Stepwise mutation of an antibody Fv modeled against a YcfA family protein

The target was a YcfA family protein from Halobacteria, possibly a single domain of it. The binding site combined a helical face with an adjacent strand and nearby loops. The binder was an antibody Fv, with a heavy chain (HC) and a light chain (LC).

Target sequence: MAKGTFSGKEIVKVMVNSGIYEWDRTNGDHAILRWEPPADHDSDARTVPVPLHDEVNMGTLRSIAEQAGAKDFDEFCAWIKRNR

Starting design: VH: QVQLVQSGAEVKKPGSSVKVSCKASGGTFGRSYVSWVRQAPGQGLEWMGRINFYTGRTNYAQKFQGRVTITADESTSTAYMELSSLRSEDTAVYYCASNEQNEDLFPGTLSIWGQGTMVTVSS VL: DIQMTQSPSSLSASVGDRVTITCRASQGILFLLAWYQQKPGKAPKLLIYDASSLYTGVPSRFSGSGSGTDFTFTISSLQPEDIATYYCQQGSGRRYTFGGGTKVEIK

Structure prediction before any mutation:
């Protein structure tokens, strides 16, 4: 897969415009995104901090994908790229 | 372009409730949030709450928590705001506001507005 | 809820003047700030989003700047049609907040 670079703004916009994640609050230079499971679901809620840097490094991007519950990092990146 | 069309003016007695509608015309709300904003005569804008049209989740300003209920009907592309226990200071124009997903805006940016609904609370 | 302190509450200026309006947030909101224009009897209109981005169709004499807690809205050369009330609004998180508004008049 070709390496992509994403800004924090791009990542947050794709995630919140999916309608699944909500911007819960701001913490410093981070957007704190939240996914709430349906009431009858036995999954825990997810909290995903995303730094609003112009270029999010690869390690941070992997952490975002993991916290967002992505099972495949390359698919997560492709999803961001398709919707940015 | 989507237009937001609101229900007509209402005159209400103190202690009653009012329910205002906001229909998306020329499109749908999709996965957008719909906000409700009011403005008393001669006063500023006051955000009341929002609903995520996709999940149905709501968030309310602290001032209105417990008195306001915002709902959505996806099948008719209509959002509703109900304000209970009305008092004379609730006399205001009530707006719905949103944005379109194709505008590439964050949810909190309100690019499209309904025409407003005047609610008068008097004895 | 995040408080938005907008100033001044009103101002009077001549055609061609530079007009500046400020907003301060009670806590950091990054760039999630919008500016609206409202004329009497009309719904508000979006002018500036994301602190500094000009909305489609808005004249270039309108601009915004700032991030974090301190934001500025500027009309570079006031025109007669700019008589209106202007509002800032933070759109971060789950609950939004408007500033108190600034009524702009021509003297």
């Amino acid at each position: 897969m070709a390496k992509g670079t994403f800004s924090g703004k791009e990542i947050v916009k794709v995630m919140v415009n999916s309608g699944i994640y909500e911007w819960d609050r701001t913490n410093g230079d981070h957007a704190i995104l939240r996914w709430e499971p349906p009431a009858d679901h036995d999954s825990d809620a997810r909290t995903v901090p995303v730094p609003l840097h112009d270029e999010v490094n690869m390690g941070t991007l992997r952490s975002i994908a993991e916290q967002a519950g992505a099972k495949d990092f390359d698919e997560f990146c492709a999803w961001i790229k398709r919707n940015r | 372009q989507v237009q937001l069309v609101q229900s007509g003016a209402e005159v209400k007695k103190p202690g009653s409730s009012v329910k205002v509608s906001c229909k998306a015309s020329g499109g749908t709300f999709g996965r957008s949030y719909v906000s409700w904003v009011r403005q008393a005569p001669g006063q500023g804008l006051e955000w009341m709450g929002r609903i995520n049209f996709y999940t149905g989740r709501t968030n309310y300003a602290q001032k209105f928590q417990g008195r306001v209920t915002i709902t959505a009907d996806e099948s008719t592309s209509t959002a509703y705001m109900e304000l209970s226990s009305l008092r004379s200071e609730d006399t205001a124009v009530y707006y719905c506001a949103s944005n379109e997903q194709n505008e590439d805006l964050f949810p909190g940016t309100l690019s499209i507005w309904g025409q407003g609904t005047m609610v008068t609370v008097s004895s | 809820d995040i408080q938005m302190t907008q100033s001044p509450s009103s101002l009077s200026a001549s055609v061609g003047d530079r007009v500046t309006i400020t907003c301060r947030a009670s806590q950091g909101i990054l760039f999630l700030l919008a500016w609206y224009q409202q004329k009497p009897g009309k719904a508000p209109k979006l002018l500036i989003y994301d602190a500094s981005s000009l909305y489609t169709g808005v004249p270039s004499r309108f601009s915004g700047s700032g991030s974090g807690t301190d934001f500025t809205f500027t009309i570079s050369s006031l025109q007669p049609e700019d008589i209106a009330t202007y509002y800032c609004q933070q759109g971060s998180g789950r609950r939004y907040t408007f500033g108190g508004g600034t009524k702009v008049e021509i003297k």

Numbering ran sequentially along each chain, and residues marked HC or LC belong to the binder. All structures and binding changes came from computation, and none was checked by measurement.

At the start, HC CDR3 lay along the target helix bearing K9, V12, K13 and V16, and HC CDR2 faced target G19, E22 and E36. The LC loops met target K9, W23, D24 and L52. Each step compared one mutation with the working design, the best obtained up to then.

Step 1 changed F to I at position 106 in HC CDR3. The modeled complex suggested much weaker binding. HC F106 had rested against target K9, V12, K13, V16 and W23, whereas the variant could not be placed reliably. Isoleucine is also hydrophobic, but its smaller, branched side chain probably could not cover this surface as a flat ring did.

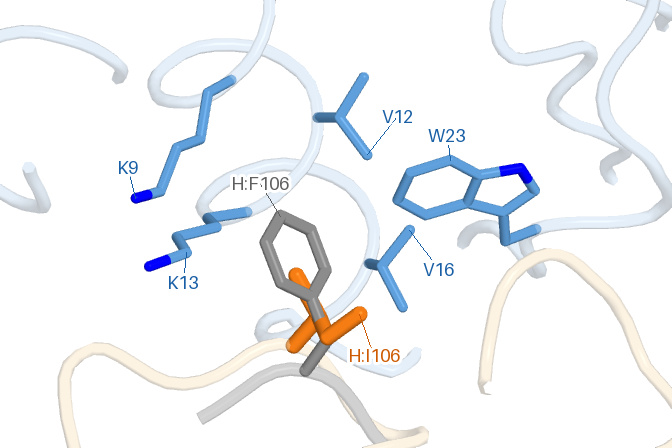
F to I at HC position 106, with the old side chain in gray, the new one in orange and target K9, V12, K13, V16 and W23 in blue. Here and below, any dashes link polar atoms that lie close in one sampled model; the description keeps to bonds found in a majority of the models.

Step 2 changed L to M at position 32 in LC CDR1. With this mutation, the working design was predicted to be outperformed, and the variant replaced it. Both side chains lay against target W23, so the contacts alone did not explain the gain. Flexible, sulfur-containing methionine may have fitted the indole ring more closely.

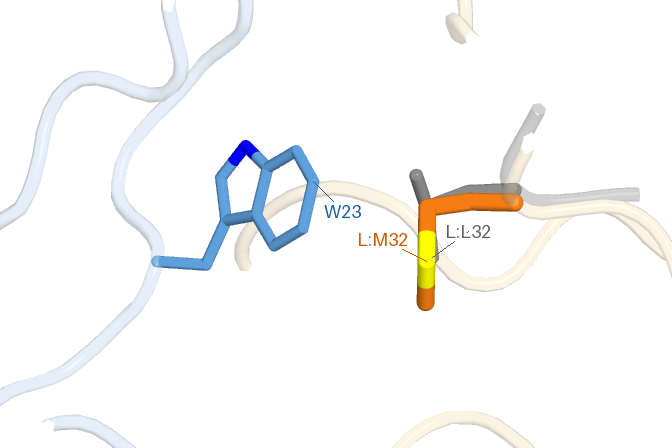
L to M at LC position 32, beside target W23.

Step 3 repeated F to I at HC position 106, now with LC M32 present. The computation again gave much weaker binding. No dependable binding mode emerged, so the LC mutation did not appear to compensate for removing the ring from the target's helix and W23.

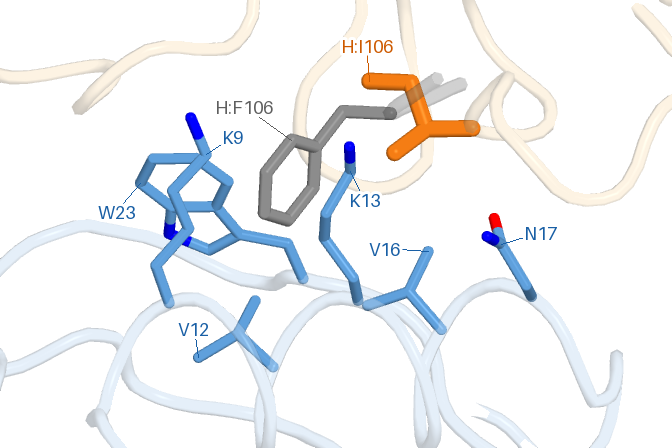
F to I at HC position 106, with target K9, V12, K13, V16, N17 and W23.

Step 4 changed R to T at position 57 in HC CDR2. Modeling pointed to a large loss of binding. HC R57 had formed a salt bridge with target E22 and leaned on target E36, while the variant's position on the target was uncertain. Short, neutral threonine presumably lacked the reach and charge to engage these glutamates.

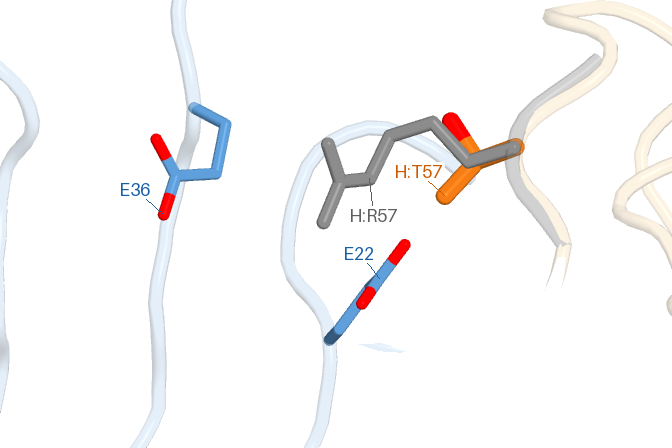
R to T at HC position 57, with the variant superimposed on the earlier design's pose near target E22 and E36.

Step 5 changed Y to F at position 54 in HC CDR2. The variant was expected to roughly match the working design and was not retained. HC Y54 had covered target G19, but phenylalanine made no persistent contact, and HC R31 lost its hydrogen bond to the target S18 backbone. These contacts apparently contributed little.

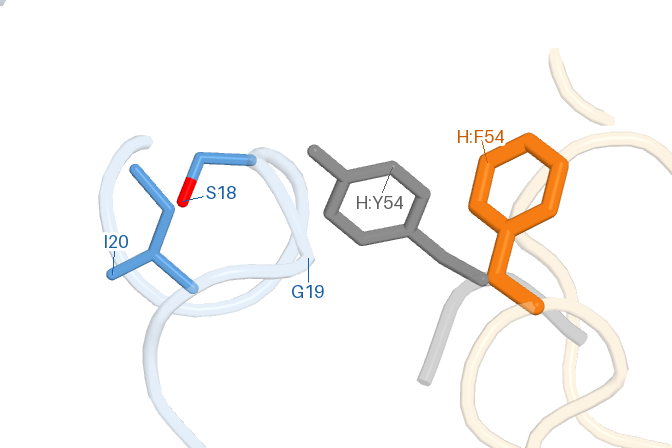
Y to F at HC position 54, near target S18, G19 and I20.

Step 6 changed D to E at position 104 in HC CDR3. Computed binding was weaker. HC D104 had met target K13 through close contact, a salt bridge and a backbone hydrogen bond, of which glutamate kept only the hydrogen bond. Because the charge was unchanged, the extra methylene probably spoiled the fit.

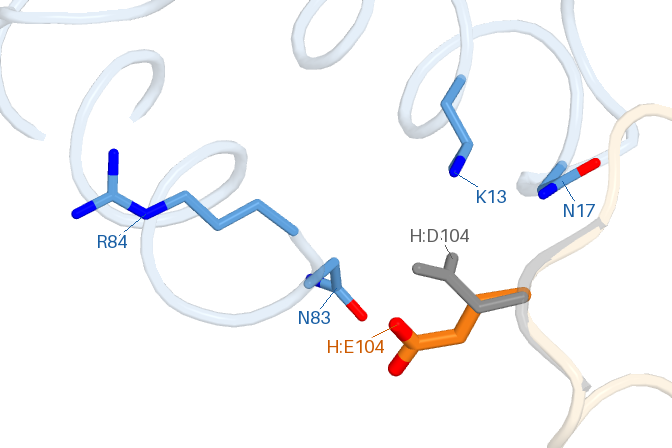
D to E at HC position 104, with target K13, N17, N83 and R84.

Step 7 changed D to W at HC position 104. The model indicated far weaker binding. Tryptophan lay against target E10, K13 and R84 but lost the salt bridge and hydrogen bond to K13. HC F106 also lost contact with target V16, although LC S92 gained a backbone hydrogen bond to target W23. As with glutamate, a larger residue seemed to suit this position poorly.

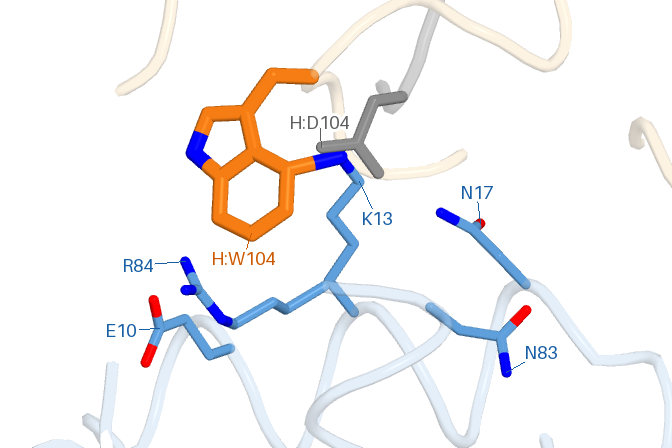
D to W at HC position 104, with target E10, K13, N17, N83 and R84.

Step 8 changed L to A at position 30 in LC CDR1. The variant was predicted to bind better and became the working design. LC L30 had pressed against target W23, T26, D29 and L52, whereas alanine only grazed T26 and L52. HC Y54 also lost contact with target G19. The contacts did not account for the gain, though leucine may have crowded a partly polar surface.

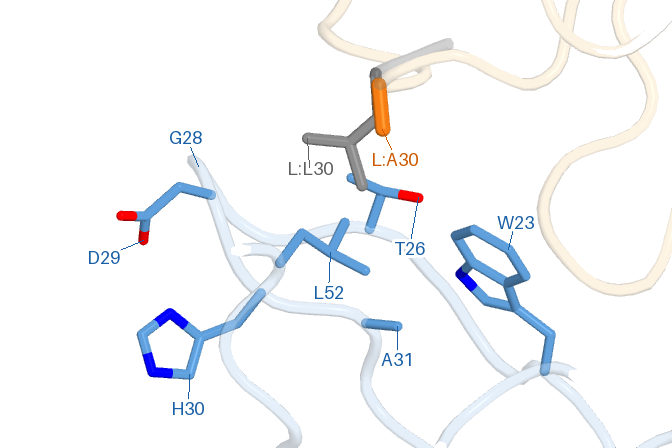
L to A at LC position 30, with target W23, T26, D29 and L52.

Step 9 changed R to D at position 50 in HC CDR2. The computed result was weaker binding. HC R50 had only brushed target E22 in the working design, and aspartate made no lasting contact. HC D104 regained a salt bridge to target K13, absent from the working design, while HC R31 lost its bond to target S18. Placing negative charge near the target glutamate was the likely cost.

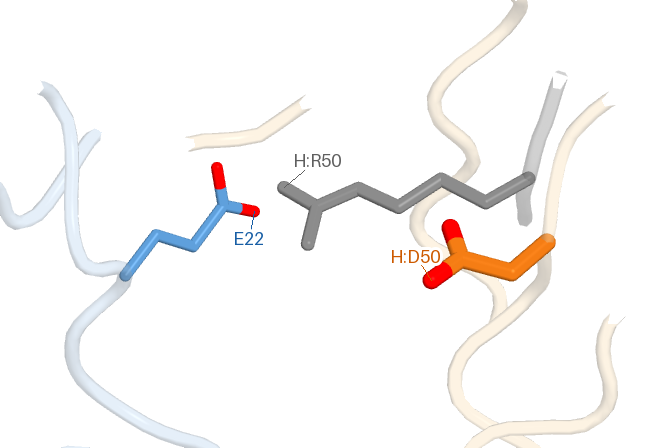
R to D at HC position 50, near target E22.

Step 10 changed P to V at position 107 in HC CDR3. The modeled complex suggested looser binding. Proline had sat against target V16, whereas valine met target N17 and formed a backbone hydrogen bond with it. Contacts were also gained by HC D104, LC A30 and LC R94, with target K13, W23 and E22, respectively. These apparently did not replace proline's hydrophobic contact or its restraint on the loop.

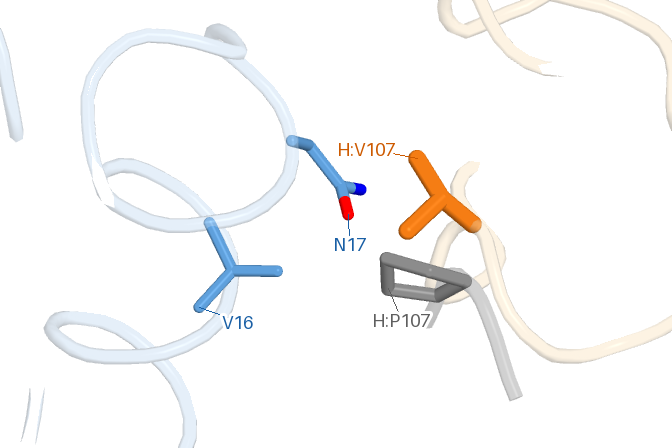
P to V at HC position 107, with target V16 and N17.

Step 11 changed F to K at HC position 106. The working design was expected to remain the better binder by a wide margin. The ring had covered target K9, V12, K13 and W23, and the variant had no reliable placement. Lysine would bring positive charge to a hydrophobic patch flanked by lysines, but the similar result with isoleucine suggested that losing the ring was enough.

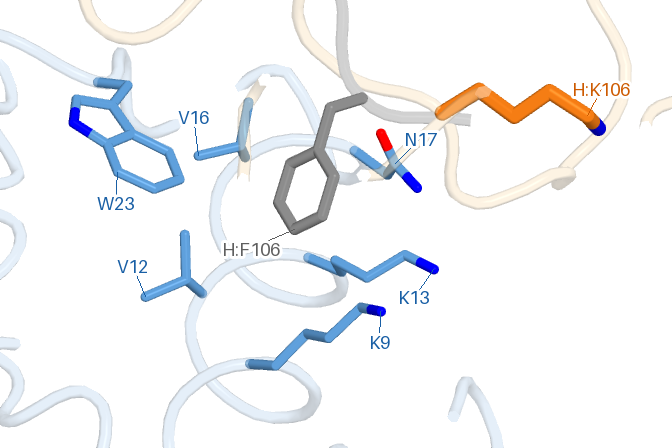
F to K at HC position 106, with target K9, V12, K13, V16, N17 and W23.

Step 12 changed T to S at position 55 in HC CDR2. Computed binding was essentially unaltered, and threonine was kept. Its marginal contact with target G19 disappeared, while HC Y33 came to rest against target E22. The missing methyl group seemed to matter little at this edge of the interface.

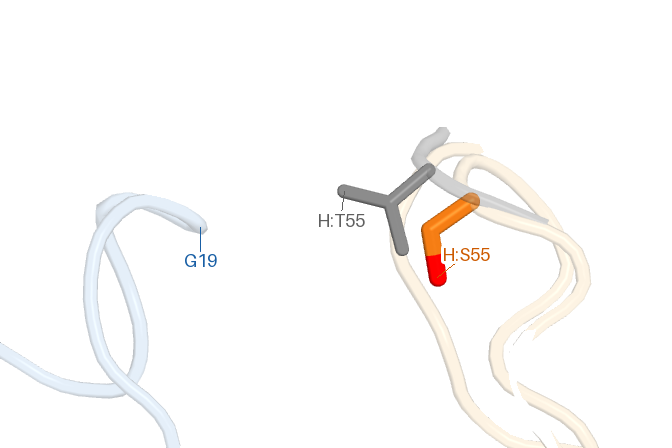
T to S at HC position 55, near target G19.

Step 13 changed D to E at position 50 in LC CDR2. Modeling suggested no clear change in binding, so aspartate stayed. LC D50 had lain against target K9 and formed a salt bridge with it. Glutamate lay less closely but bridged to both target K9 and K13, so either acid appeared adequate here.

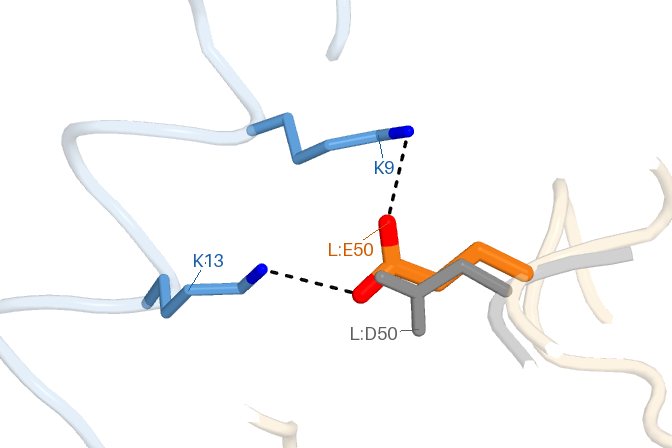
D to E at LC position 50, with target K9 and K13.

Step 14 changed G to D at position 93 in LC CDR3. The working design was predicted to bind far better than this variant. Glycine had skimmed target W23, D24 and R25, whereas aspartate pressed against R25 without forming a salt bridge. LC S92 gained a backbone hydrogen bond to target W23, but LC R94 lost a salt bridge to target E22. The new side chain may have distorted the loop or been repelled by target D24.

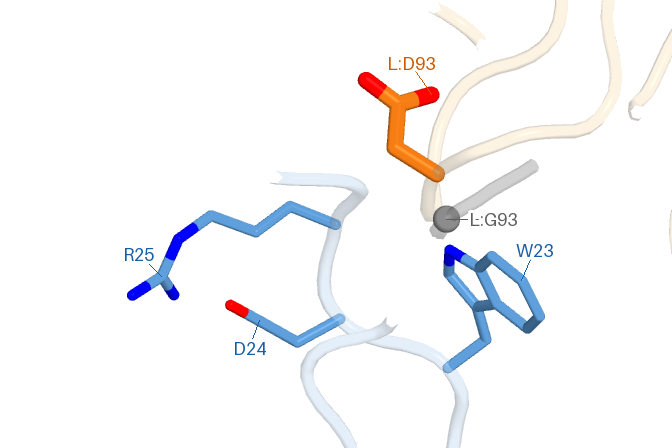
G to D at LC position 93, with target W23, D24 and R25.

Step 15 changed L to Q at position 105 in HC CDR3. The computation gave weaker binding. HC L105 had formed a backbone hydrogen bond with target N17, which glutamine scarcely reached. HC D104 exchanged its backbone hydrogen bond to target K13 for a salt bridge, and LC S92 lost contact with target W23. Leucine may therefore have helped position the loop's backbone.

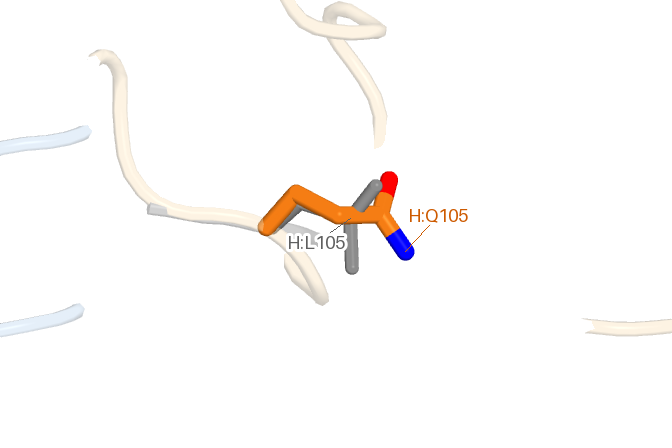
L to Q at HC position 105.

Step 16 changed Y to R at position 33 in HC CDR1. The modeled complex suggested tighter binding, and the mutation was carried forward. Tyrosine had hydrogen bonded to target E22, whereas arginine formed a salt bridge with it and hydrogen bonded to the backbone of target V16 and Y21. HC R50 also bridged to E22, and HC N52 bonded to E22 and the target G19 backbone, although LC R94 lost its bridge to E22. Arginine probably suited this cluster of acceptors because it offers both positive charge and several hydrogen bond donors.

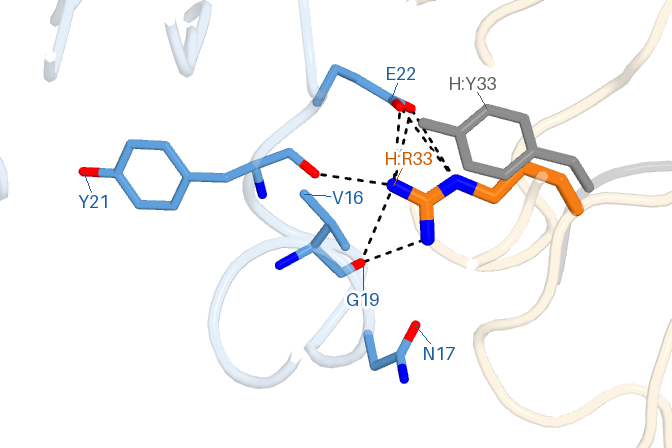
Y to R at HC position 33, with target V16, N17, G19, Y21 and E22.

Step 17 changed R to K at HC position 57. The variant was expected to bind about as well as the working design and was not adopted. Lysine kept the salt bridge and backbone hydrogen bond to target E36, but lost the close fit against it and the bond to target P37. Set beside the threonine result, this suggested that a long, positive side chain was the main requirement.

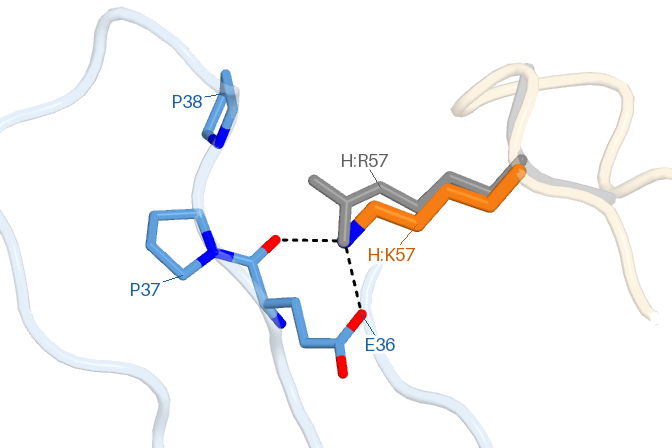
R to K at HC position 57, with target E36, P37 and P38.

Step 18 changed S to N at position 32 in HC CDR1. Computed binding was about the same, and serine was kept. Neither residue made sustained contact with the target, consistent with a position that tolerated this small polar exchange.

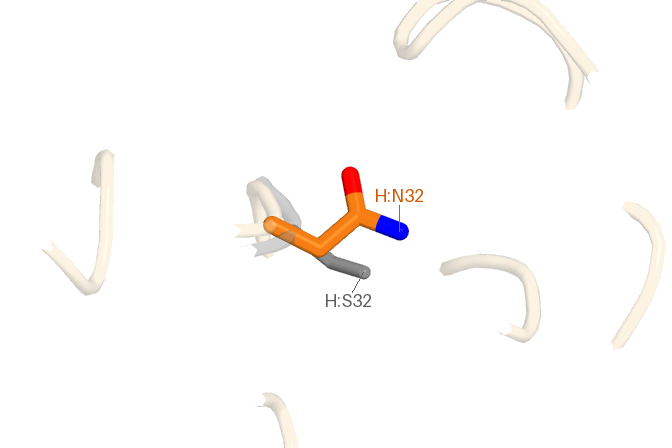
S to N at HC position 32.

The best design overall came from step 16 and carried L to M at LC position 32, L to A at LC position 30 and Y to R at HC position 33. It was predicted to bind far better than the starting design, and its interface was modeled with confidence.

Final design: VH: QVQLVQSGAEVKKPGSSVKVSCKASGGTFGRSRVSWVRQAPGQGLEWMGRINFYTGRTNYAQKFQGRVTITADESTSTAYMELSSLRSEDTAVYYCASNEQNEDLFPGTLSIWGQGTMVTVSS VL: DIQMTQSPSSLSASVGDRVTITCRASQGIAFMLAWYQQKPGKAPKLLIYDASSLYTGVPSRFSGSGSGTDFTFTISSLQPEDIATYYCQQGSGRRYTFGGGTKVEIK

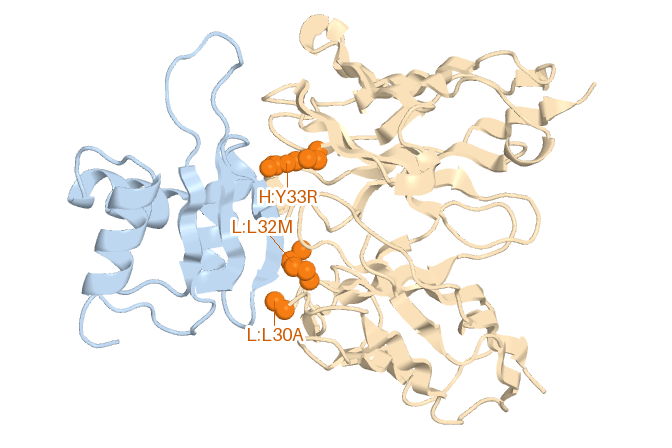
The whole final complex, with the target in pale blue, the binder in pale orange and side chains that differ from the start as orange spheres.

Against the target helix, the predictions favored the aromatic ring of HC F106, reaching across V12 and V16 to W23, supported by HC D104, L105 and P107. Target E22 and E36 were best met by long, positive side chains, with arginine at HC positions 33 and 50 and arginine or lysine at HC position 57. Either acid at LC position 50 suited target K9. Around target W23, the predictions preferred methionine at LC position 32, the small alanine at LC position 30 and glycine at LC position 93. They argued against removing the ring at HC position 106, enlarging HC D104, replacing HC R57 with a short neutral residue, and placing aspartate near target E22 or D24.